Designing a minibinder for a Flavobacterium translational machinery protein

The surface this binder covers runs from the target's N-terminal tail, across neighbouring strands and loops, to the end of a helix, and it mixes hydrophobic side chains, charges and exposed backbone. The target is a translational machinery protein from Flavobacterium sp., possibly a single domain of it. The binder has 69 residues and meets it with two helices and their connecting loop. Nothing here was measured: the structures and the effects on binding are all computed.

Target sequence: MKIEKKIGIYLDHSQAQFVNYHSDSENLETIDSDFTHFEKEKSLSKSENAMHNKEQQELGTFFKKIAKSIIDFDDVLLFGPTDAKAELFNYLRSEHKFDKIKMEVKSSDKLSENQKNEFVKDHFDKLLNHK

Starting binder: SEEERRELKEYLVDELEEAVRNHRENIEDGDEGQFSKIFLNSIVSQVSAEYGVDISPEEVRRRYLERLQ

Modelled complex:
């Protein structure tokens, strides 16, 4: 059996939600970042350099977890309302083991679960129609 | 026919189990070597829709666990 394995990832700096092609699920699998928790501690702390370093470490850990989750997919859509999708894309392209994966980045507003499912379906359906 | 669909489902569950087995080998980087729930849910959903066959992640996972050895 050969199919092109497809998945969408809706993300910001605090959470990545995995959106299946052909799914109606309202319970998306998620990977969480401590970035929002870290920003809360930052407001309580006066040491910007120490907090900046921890912030970068948390983003790296977050992106690494996402990368592990998609290694065996063929087509990946990164979307969402913040710059996190572009930052993740740049990280993944810096690693040669992800070169085989077709990736696209699209901007979106904040979306409901149903809207995320439709966004991913519309994206991959258009790719099939052009091929 | 219903028999042909049941045979197709059985074949697809076998193929999905193999994909999960291969995926687990790719993601073990010092981890416990557990199922990737993200991968399993995604490929089952996509295969079910593409072939018009009702397959649950649980039945694929069950077959994977039965074949550990």
């Amino acid at each position: 059996m050969k199919i092109e394995k497809k998945i969408g990832i809706y993300l910001d700096h605090s959470q990545a939600q995995f959106v299946n092609y052909h799914s109606d699920s309202e319970n998306l699998e998620t990977i969480d970042s401590d970035f929002t928790h870290f920003e809360k501690e930052k407001s309580l702390s006066k040491s910007e350099n120490a907090m900046h370093n921890k912030e970068q470490q948390e983003l790296g850990t977050f992106f690494k977890k996402i990368a592990k989750s998609i290694i065996d997919f063929d087509d990946v859509l990164l979307f969402g309302p913040t710059d996190a999708k572009a930052e993740l894309f740049n990280y993944l392209r810096s690693e040669h083991k992800f070169d085989k994966i077709k990736m696209e980045v699209k901007s979106s507003d904040k979306l409901s679960e149903n809207q995320k499912n439709e966004f991913v379906k519309d994206h991959f359906d258009k790719l099939l129609n052009h091929k | 026919s219903e028999e042909e669909r049941r045979e197709l489902k059985e074949y697809l569950v076998d193929e999905l189990e193999e994909a999960v087995r291969n995926h687990r080998e790719n993601i073990e980087d010092g981890d416990e070597g557990q199922f990737s729930k993200i991968f399993l849910n995604s490929i089952v959903s996509q295969v079910s829709a593409e072939y018009g066959v009702d397959i649950s992640p649980e039945e694929v996972r069950r077959r994977y666990l039965e074949r550990l050895q």

Every mutation is in the binder. Each mutant is made from the running best, initially the starting design, and compared with it. Its mutations carry forward only if it takes over that role.

What happens when phenylalanine 39 changes to glutamine and serine 42 to valine? Predicted affinity falls sharply. In the second helix, Phe39 lies against the target's Lys5, Asp72 and Phe73, while Ser42 touches Phe73 and hydrogen bonds to the Lys6 backbone. The mutant cannot be placed reliably on the target, so its contacts are unknown. Losing the ring, adding a branched side chain at 42, or both could be responsible.

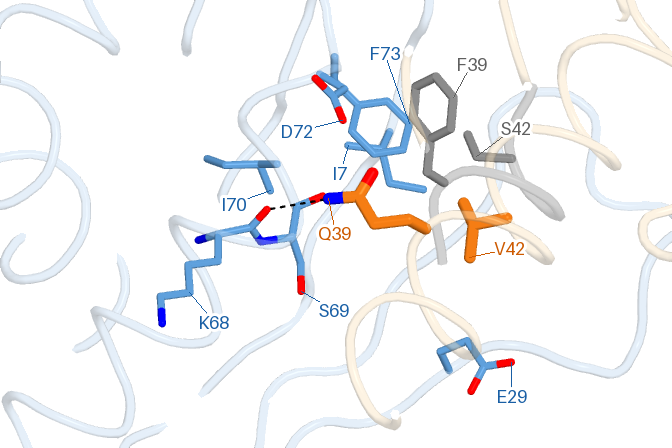
Phenylalanine 39 to glutamine and serine 42 to valine near the target's Asp72 and Phe73, with old side chains gray, new ones orange and target residues blue. Throughout, dashed lines are the polar contacts of just the one model drawn; a bond that most other predictions lack is treated as absent in the text.

How does glutamate 15 to glutamine fare with serine 42 to threonine? This mutant is predicted to bind worse. In the first helix, residue 15 trades a hydrogen bond to the target's Met1 backbone for contact with Ile3. Thr42 touches the target's Ile7, Asn20 and Phe73, and bonds to Asn20 instead of Lys6. The binder's Ser45 also loses its backbone partner, so threonine's extra methyl may be shifting the helix.

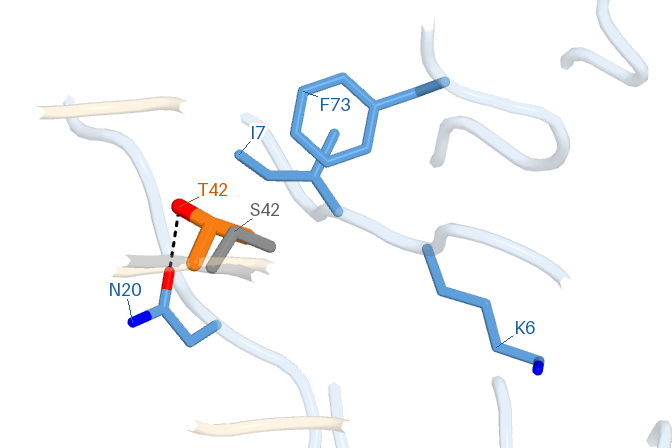
Serine 42 to threonine, with the target's Lys6, Ile7, Asn20 and Phe73.

What about lysine 37 to glutamate with asparagine 41 to aspartate? Predicted affinity is lower. Lys37, in the second helix, forms a salt bridge with the target's Glu29, whereas Glu37 holds no lasting contact. One turn along, Asp41 puts a negative charge close to Glu29, where asparagine only brushes it. Repulsion from this pair of new acids is a plausible cause.

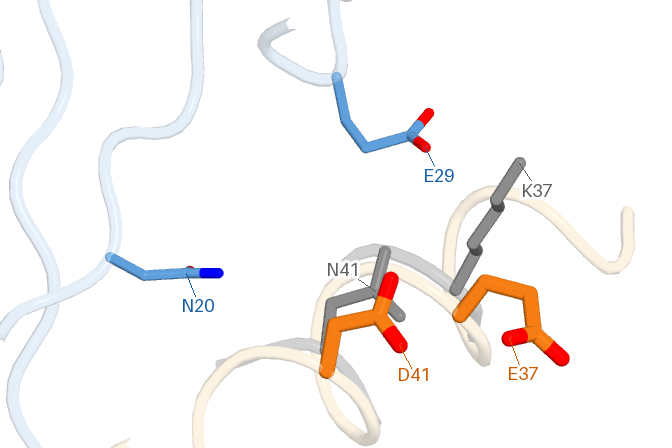
Lysine 37 to glutamate and asparagine 41 to aspartate, with the target's Asn20 and Glu29.

What is the effect of valine 47 to phenylalanine and tyrosine 51 to phenylalanine? Predicted affinity hardly moves. Both sit late in the second helix. Residue 47 shifts from the target's Met1 and Ile3 to Ile3 and Lys5, and residue 51 adds Ile3 to its Met1 contact. The binder's Ser42 and Ser45 lose their hydrogen bonds to target backbone, perhaps cancelling any benefit from the new packing.

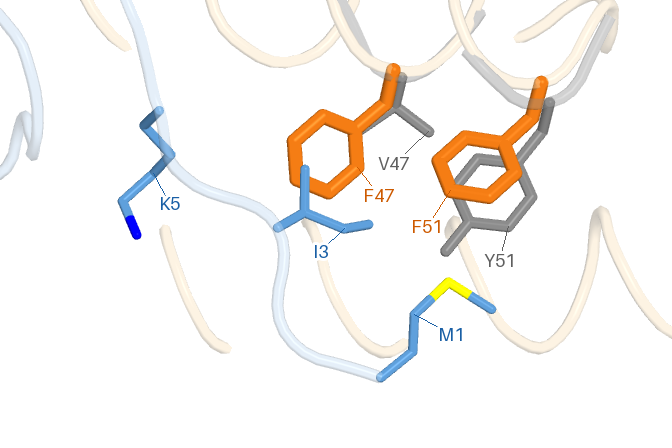
Valine 47 and tyrosine 51 to phenylalanine, with the target's Met1, Ile3 and Lys5.

How do lysine 37 to arginine and serine 42 to alanine compare? They bring a predicted gain, and this mutant becomes the running best. Arg37 keeps the salt bridge to the target's Glu29. Ala42 gives up the Lys6 hydrogen bond but still rests on Phe73, and the binder's Phe35 gains contact with the target's Ser69. Small, nonpolar and favourable in helices, alanine may let the helix settle closer, though neither mutation is tested alone.

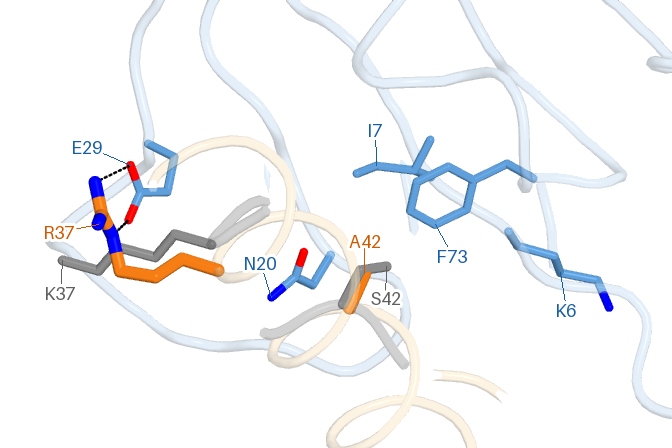
Lysine 37 to arginine and serine 42 to alanine, with the target's Lys6, Glu29 and Phe73.

What follows from histidine 23 to glutamine and arginine 37 to lysine? Predicted affinity is about the same. Gln23, in the first helix, stays against the target's Asp72 without histidine's hydrogen bond, and Lys37 pairs with Glu29 just as arginine does. That suggests Ala42 matters more than Arg37 to the previous gain.

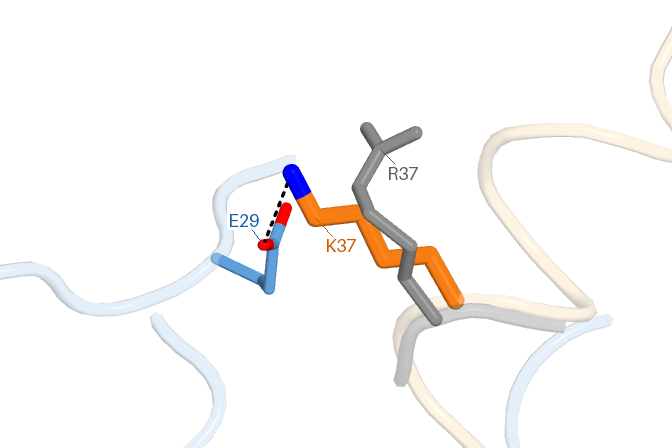
Arginine 37 to lysine beside the target's Glu29.

And arginine 37 to glutamate with glutamate 50 to leucine? The mutant is expected to bind about as well. Residue 50, in the second helix, only grazes the target in either form. Glu37 loses the salt bridge, but the binder's Asn41 now hydrogen bonds to the target's Glu29 and may compensate. The earlier loss with two acids therefore probably involves Asp41.

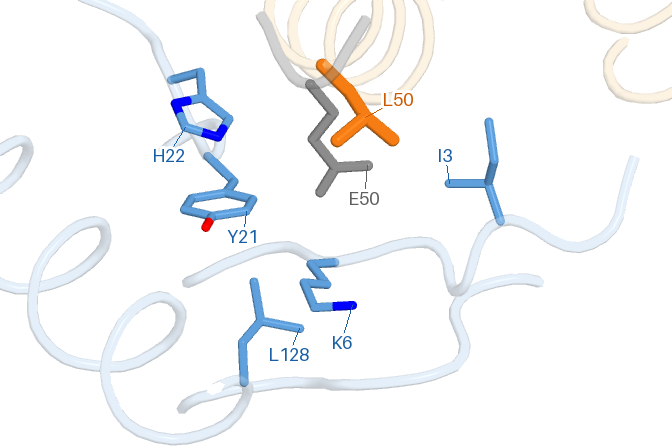
Glutamate 50 to leucine, with the target's Ile3, Lys6, Tyr21 and His22.

Where do aspartate 29 to glycine and tyrosine 51 to phenylalanine lead? There is no clear predicted change. The binder's Asp29, in the loop, only skims the target's Lys68, and glycine lets go of it. Phe51 lies against the target's Met1 and Ile3, where tyrosine just brushes Ile3. Tyrosine's hydroxyl again looks dispensable.

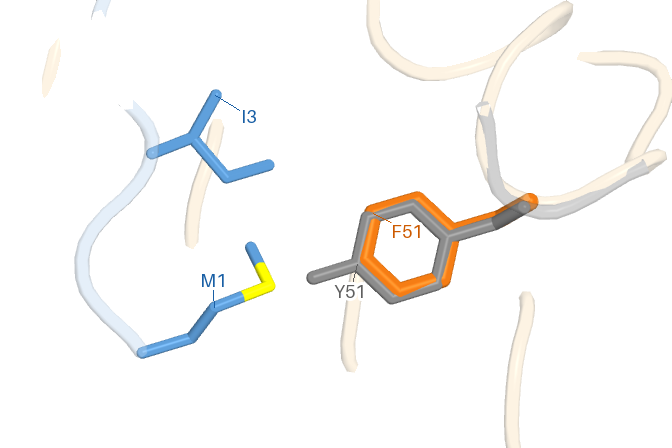
Tyrosine 51 to phenylalanine beside the target's Met1 and Ile3.

What comes of leucine 16 to proline and valine 47 to asparagine? The predicted loss is large. Leu16 rests on the target's Met1, and Val47 lightly touches Met1 and Ile3, but the mutant has no dependable bound arrangement. Proline probably disrupts the first helix, since it cannot donate a backbone hydrogen bond, and polar asparagine may suit these hydrophobic neighbours poorly.

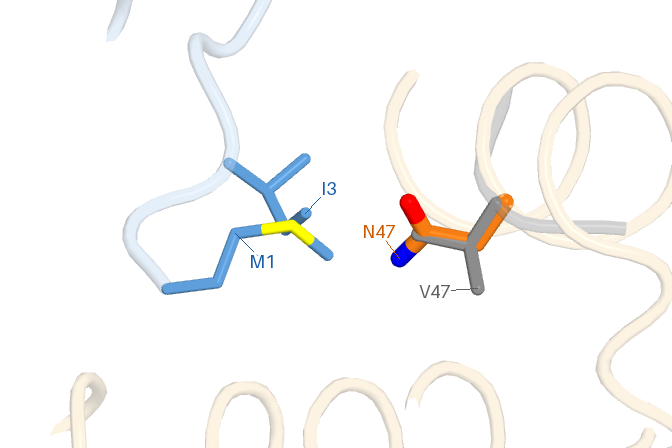
Valine 47 to asparagine near the target's Met1 and Ile3.

How about leucine 16 to isoleucine with phenylalanine 35 to leucine? Predicted affinity rises, making this the running best. Ile16 keeps the contact with the target's Met1. Leu35, early in the second helix, stays on the target's Lys68 and Ser69 but no longer reaches Lys65. The smaller side chain may fit that helix more comfortably, although the contacts do not explain the gain or show which mutation supplies it.

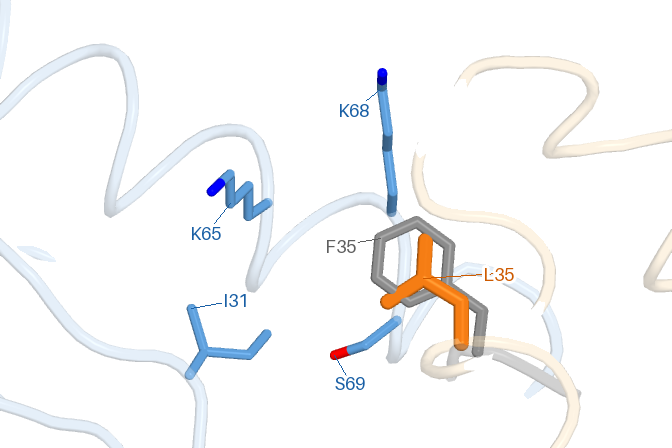
Phenylalanine 35 to leucine, with the target's Lys65, Lys68 and Ser69.

What do tyrosine 11 to phenylalanine and alanine 42 to phenylalanine do? The result is expected to be a much weaker binder. Without its hydroxyl, residue 11 in the first helix loses both its hydrogen bond and its packing with the target's Met1. Phe42 spreads beyond the target's Phe73 to Lys5, Lys6 and Asn20, while the binder's Phe39, Ile43 and Gln46 all lose contacts. The ring seems to wedge the surfaces apart.

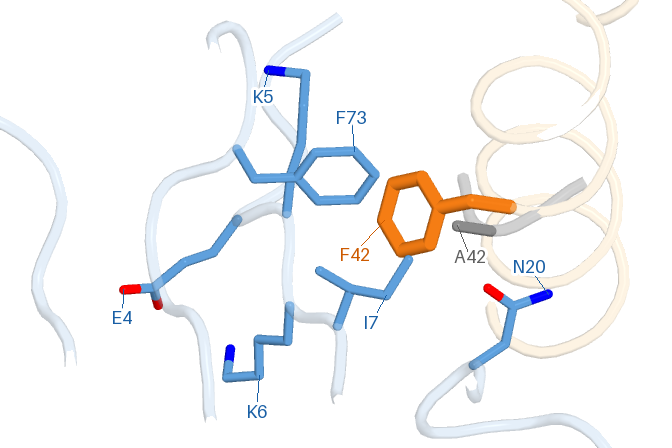
Alanine 42 to phenylalanine among the target's Lys5, Lys6, Asn20 and Phe73.

What happens with isoleucine 43 to valine and serine 45 to alanine? Predicted affinity holds level. Along the second helix, Val43 still meets the target's Lys5, and the binder's Val47 gains contact with Ile3. Ala45 cannot make serine's hydrogen bond to the target's Tyr21 backbone, so that bond appears to contribute little.

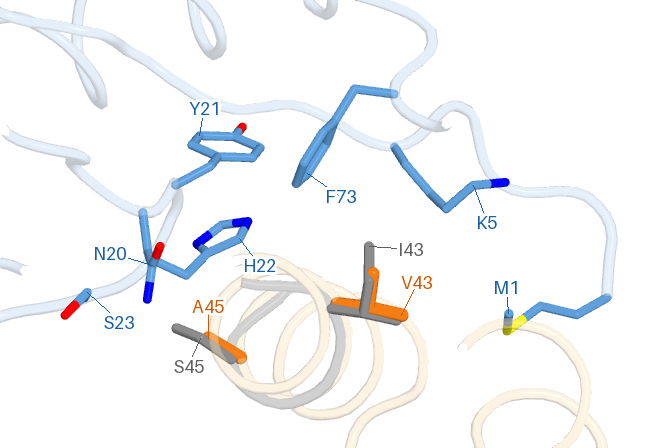
Isoleucine 43 to valine and serine 45 to alanine, with the target's Lys5, Tyr21 and His22.

How does asparagine 26 to aspartate go with phenylalanine 39 to tyrosine? Predicted affinity falls. Asn26, ending the first helix, hydrogen bonds to the target's Asp72, but Asp26 makes no stable contact, and the binder's Asp29 loses a salt bridge to the target's Lys68. Tyr39 keeps all of phenylalanine's partners. Suspicion thus rests on exchanging a hydrogen bond donor for an acid opposite another acid.

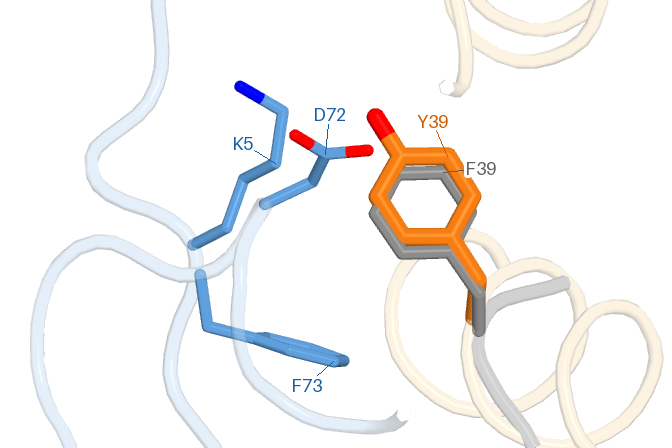
Phenylalanine 39 to tyrosine, with the target's Lys5, Asp72 and Phe73.

What about arginine 37 to lysine together with tyrosine 51 to leucine? The mutant is predicted to bind worse. Lys37 touches the target's Glu29, this time without a salt bridge, and Leu51 meets Ile3 as tyrosine does. Because lysine is tolerated earlier, the missing ring at 51 may matter more, but the contacts leave this open.

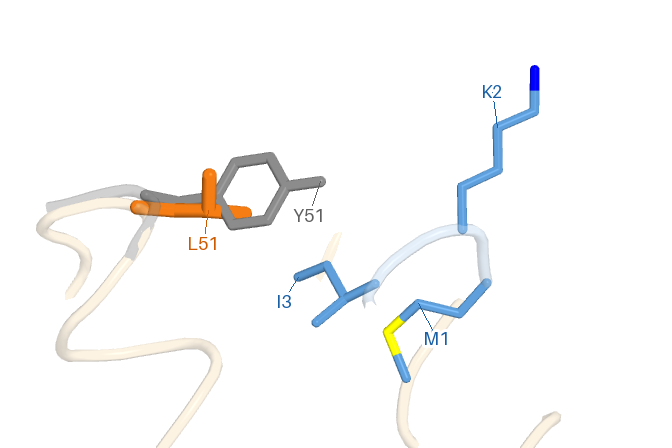
Tyrosine 51 to leucine, with the target's Met1, Lys2 and Ile3.

What is the effect of isoleucine 27 to glycine and leucine 35 to phenylalanine? It is a predicted loss. Ile27, in the loop, leans on the target's Lys68, and glycine cannot. Phe35 regains the target's Lys65, but the binder's His23 and Asn26 lose contacts with Asp72, and the loop's salt bridge to Lys68 goes. Glycine may loosen this region, and restoring phenylalanine may undo an earlier gain.

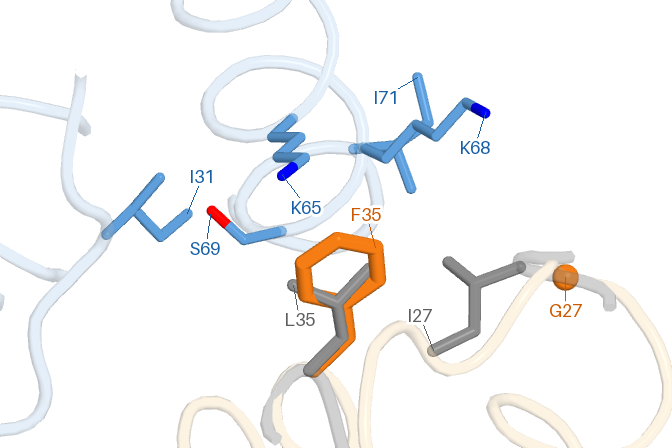
Isoleucine 27 to glycine and leucine 35 to phenylalanine, with the target's Lys65, Lys68 and Ser69.

How do leucine 35 to isoleucine and isoleucine 38 to aspartate fare? Predicted affinity is far lower. Ile35 slips off the target's Lys68 and Ser69. Ile38, in the second helix, covers the target's Phe18 and Glu29, whereas Asp38 leaves Phe18 and brings like charge next to Glu29. The binder's Gln34 and Arg37 lose contacts too. Replacing hydrophobic packing with repulsion is the likeliest cause.

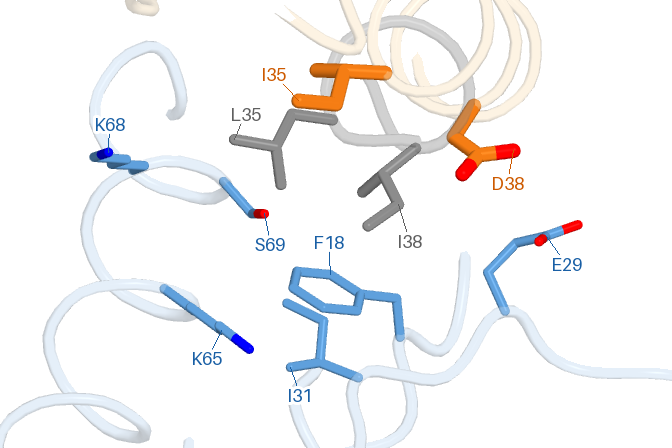
Leucine 35 to isoleucine and isoleucine 38 to aspartate, with the target's Phe18, Glu29, Lys68 and Ser69.

And histidine 23 to glutamine with glutamine 34 to asparagine? This is expected to be a weaker binder. Gln23 again loses the hydrogen bond to the target's Asp72, a change tolerated before. Gln34, near the start of the second helix, bonds to the target's Thr30 backbone, but Asn34 only grazes Glu29. Asparagine, one carbon shorter, probably cannot reach.

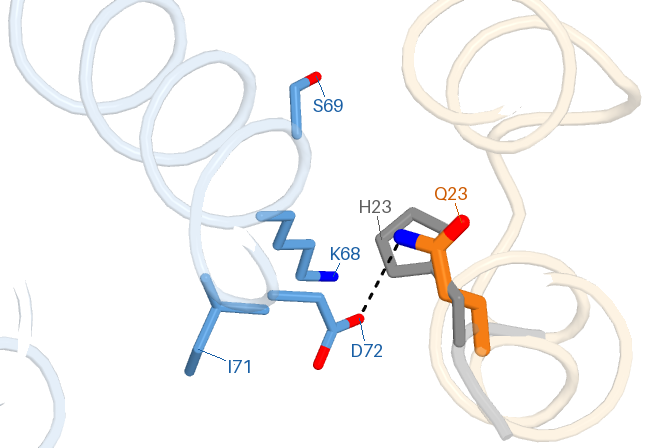
Histidine 23 to glutamine, with the target's Lys68, Ser69 and Asp72.

What follows from aspartate 31 to tryptophan and leucine 35 to glutamine? Predicted affinity is essentially unchanged. In the loop, Trp31 drops aspartate's contact with the target's Lys65, while Gln35 keeps Lys68 and Ser69. The loop's salt bridge to Lys68 gives way to a hydrogen bond from the binder's Ile27 backbone, and Gln34 gains a bond to the target's Glu29. Shape may count for more than hydrophobicity at 35.

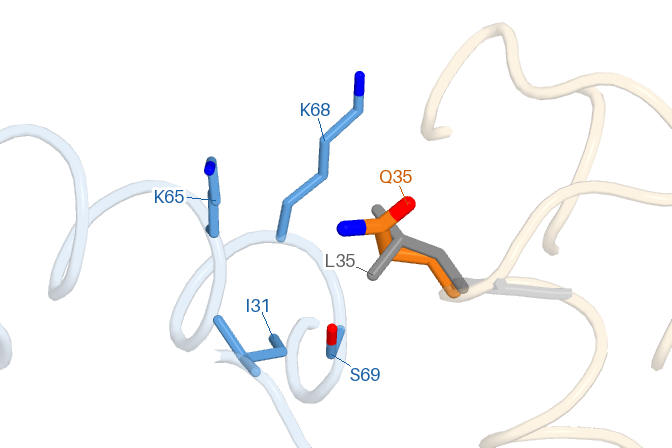
Leucine 35 to glutamine, with the target's Lys65, Lys68 and Ser69.

What do glutamine 34 to arginine and isoleucine 38 to phenylalanine do? Predicted affinity drops steeply. Arg34 swaps the bond to the target's Thr30 backbone for a salt bridge with Glu29, and Phe38 adds Phe73 to isoleucine's partners. Meanwhile, the binder's Leu35 leaves the target's Ser69 and the loop loses its salt bridge to Lys68. The bulkier pair may displace the helix despite the new contacts.

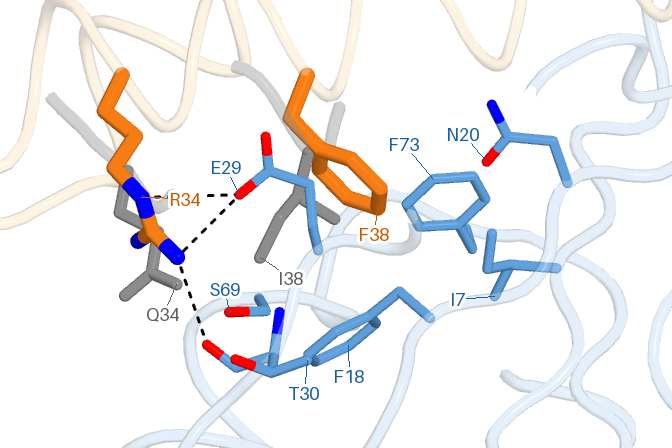
Glutamine 34 to arginine and isoleucine 38 to phenylalanine, with the target's Phe18, Glu29, Thr30 and Phe73.

The best design overall carries leucine 16 to isoleucine, phenylalanine 35 to leucine, lysine 37 to arginine and serine 42 to alanine. Its predicted affinity is far higher than the starting design's, and its interface is modelled with confidence.

Final binder: SEEERRELKEYLVDEIEEAVRNHRENIEDGDEGQLSRIFLNAIVSQVSAEYGVDISPEEVRRRYLERLQ

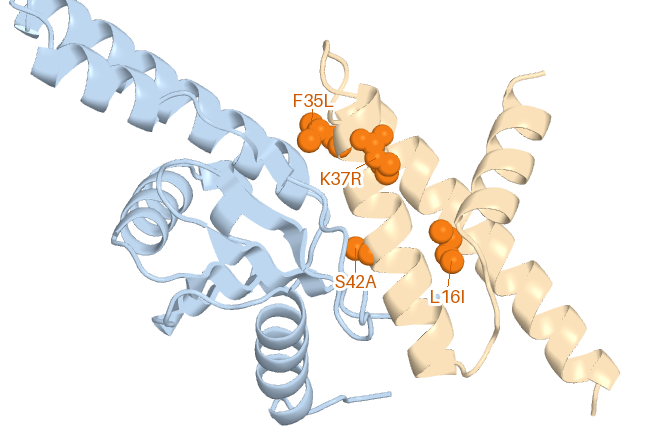
The final complex, with the target pale blue, the binder pale orange and the side chains that differ from the start as orange spheres.

What does this target want from a binder? With mutations always paired, preferences at single positions remain inferences. The predictions favor a closely fitting second helix: isoleucine at 38 on the target's Phe18, phenylalanine at 39 against Lys5, Asp72 and Phe73, and a small alanine at 42 on Phe73. Leucine or glutamine suits position 35 against the target's Lys68 and Ser69. Around the target's Met1 and Ile3, they favor nonpolar residues at 16 and 47, a ring at 51, and Tyr11 and Glu15 to bond with the Met1 backbone.

Among polar contacts, the predictions favor Asn26 facing the target's Asp72 and Gln34 reaching the Thr30 backbone, and the best design keeps Gln46 bonded to the Glu4 and Lys6 backbone. Arginine at 37 complements the target's Glu29, though that salt bridge appears replaceable. The predictions argue against acids at 26, 38 and 41, anything larger than serine at 42, extra bulk at 34 and 38, glycine at 27 and proline within the first helix.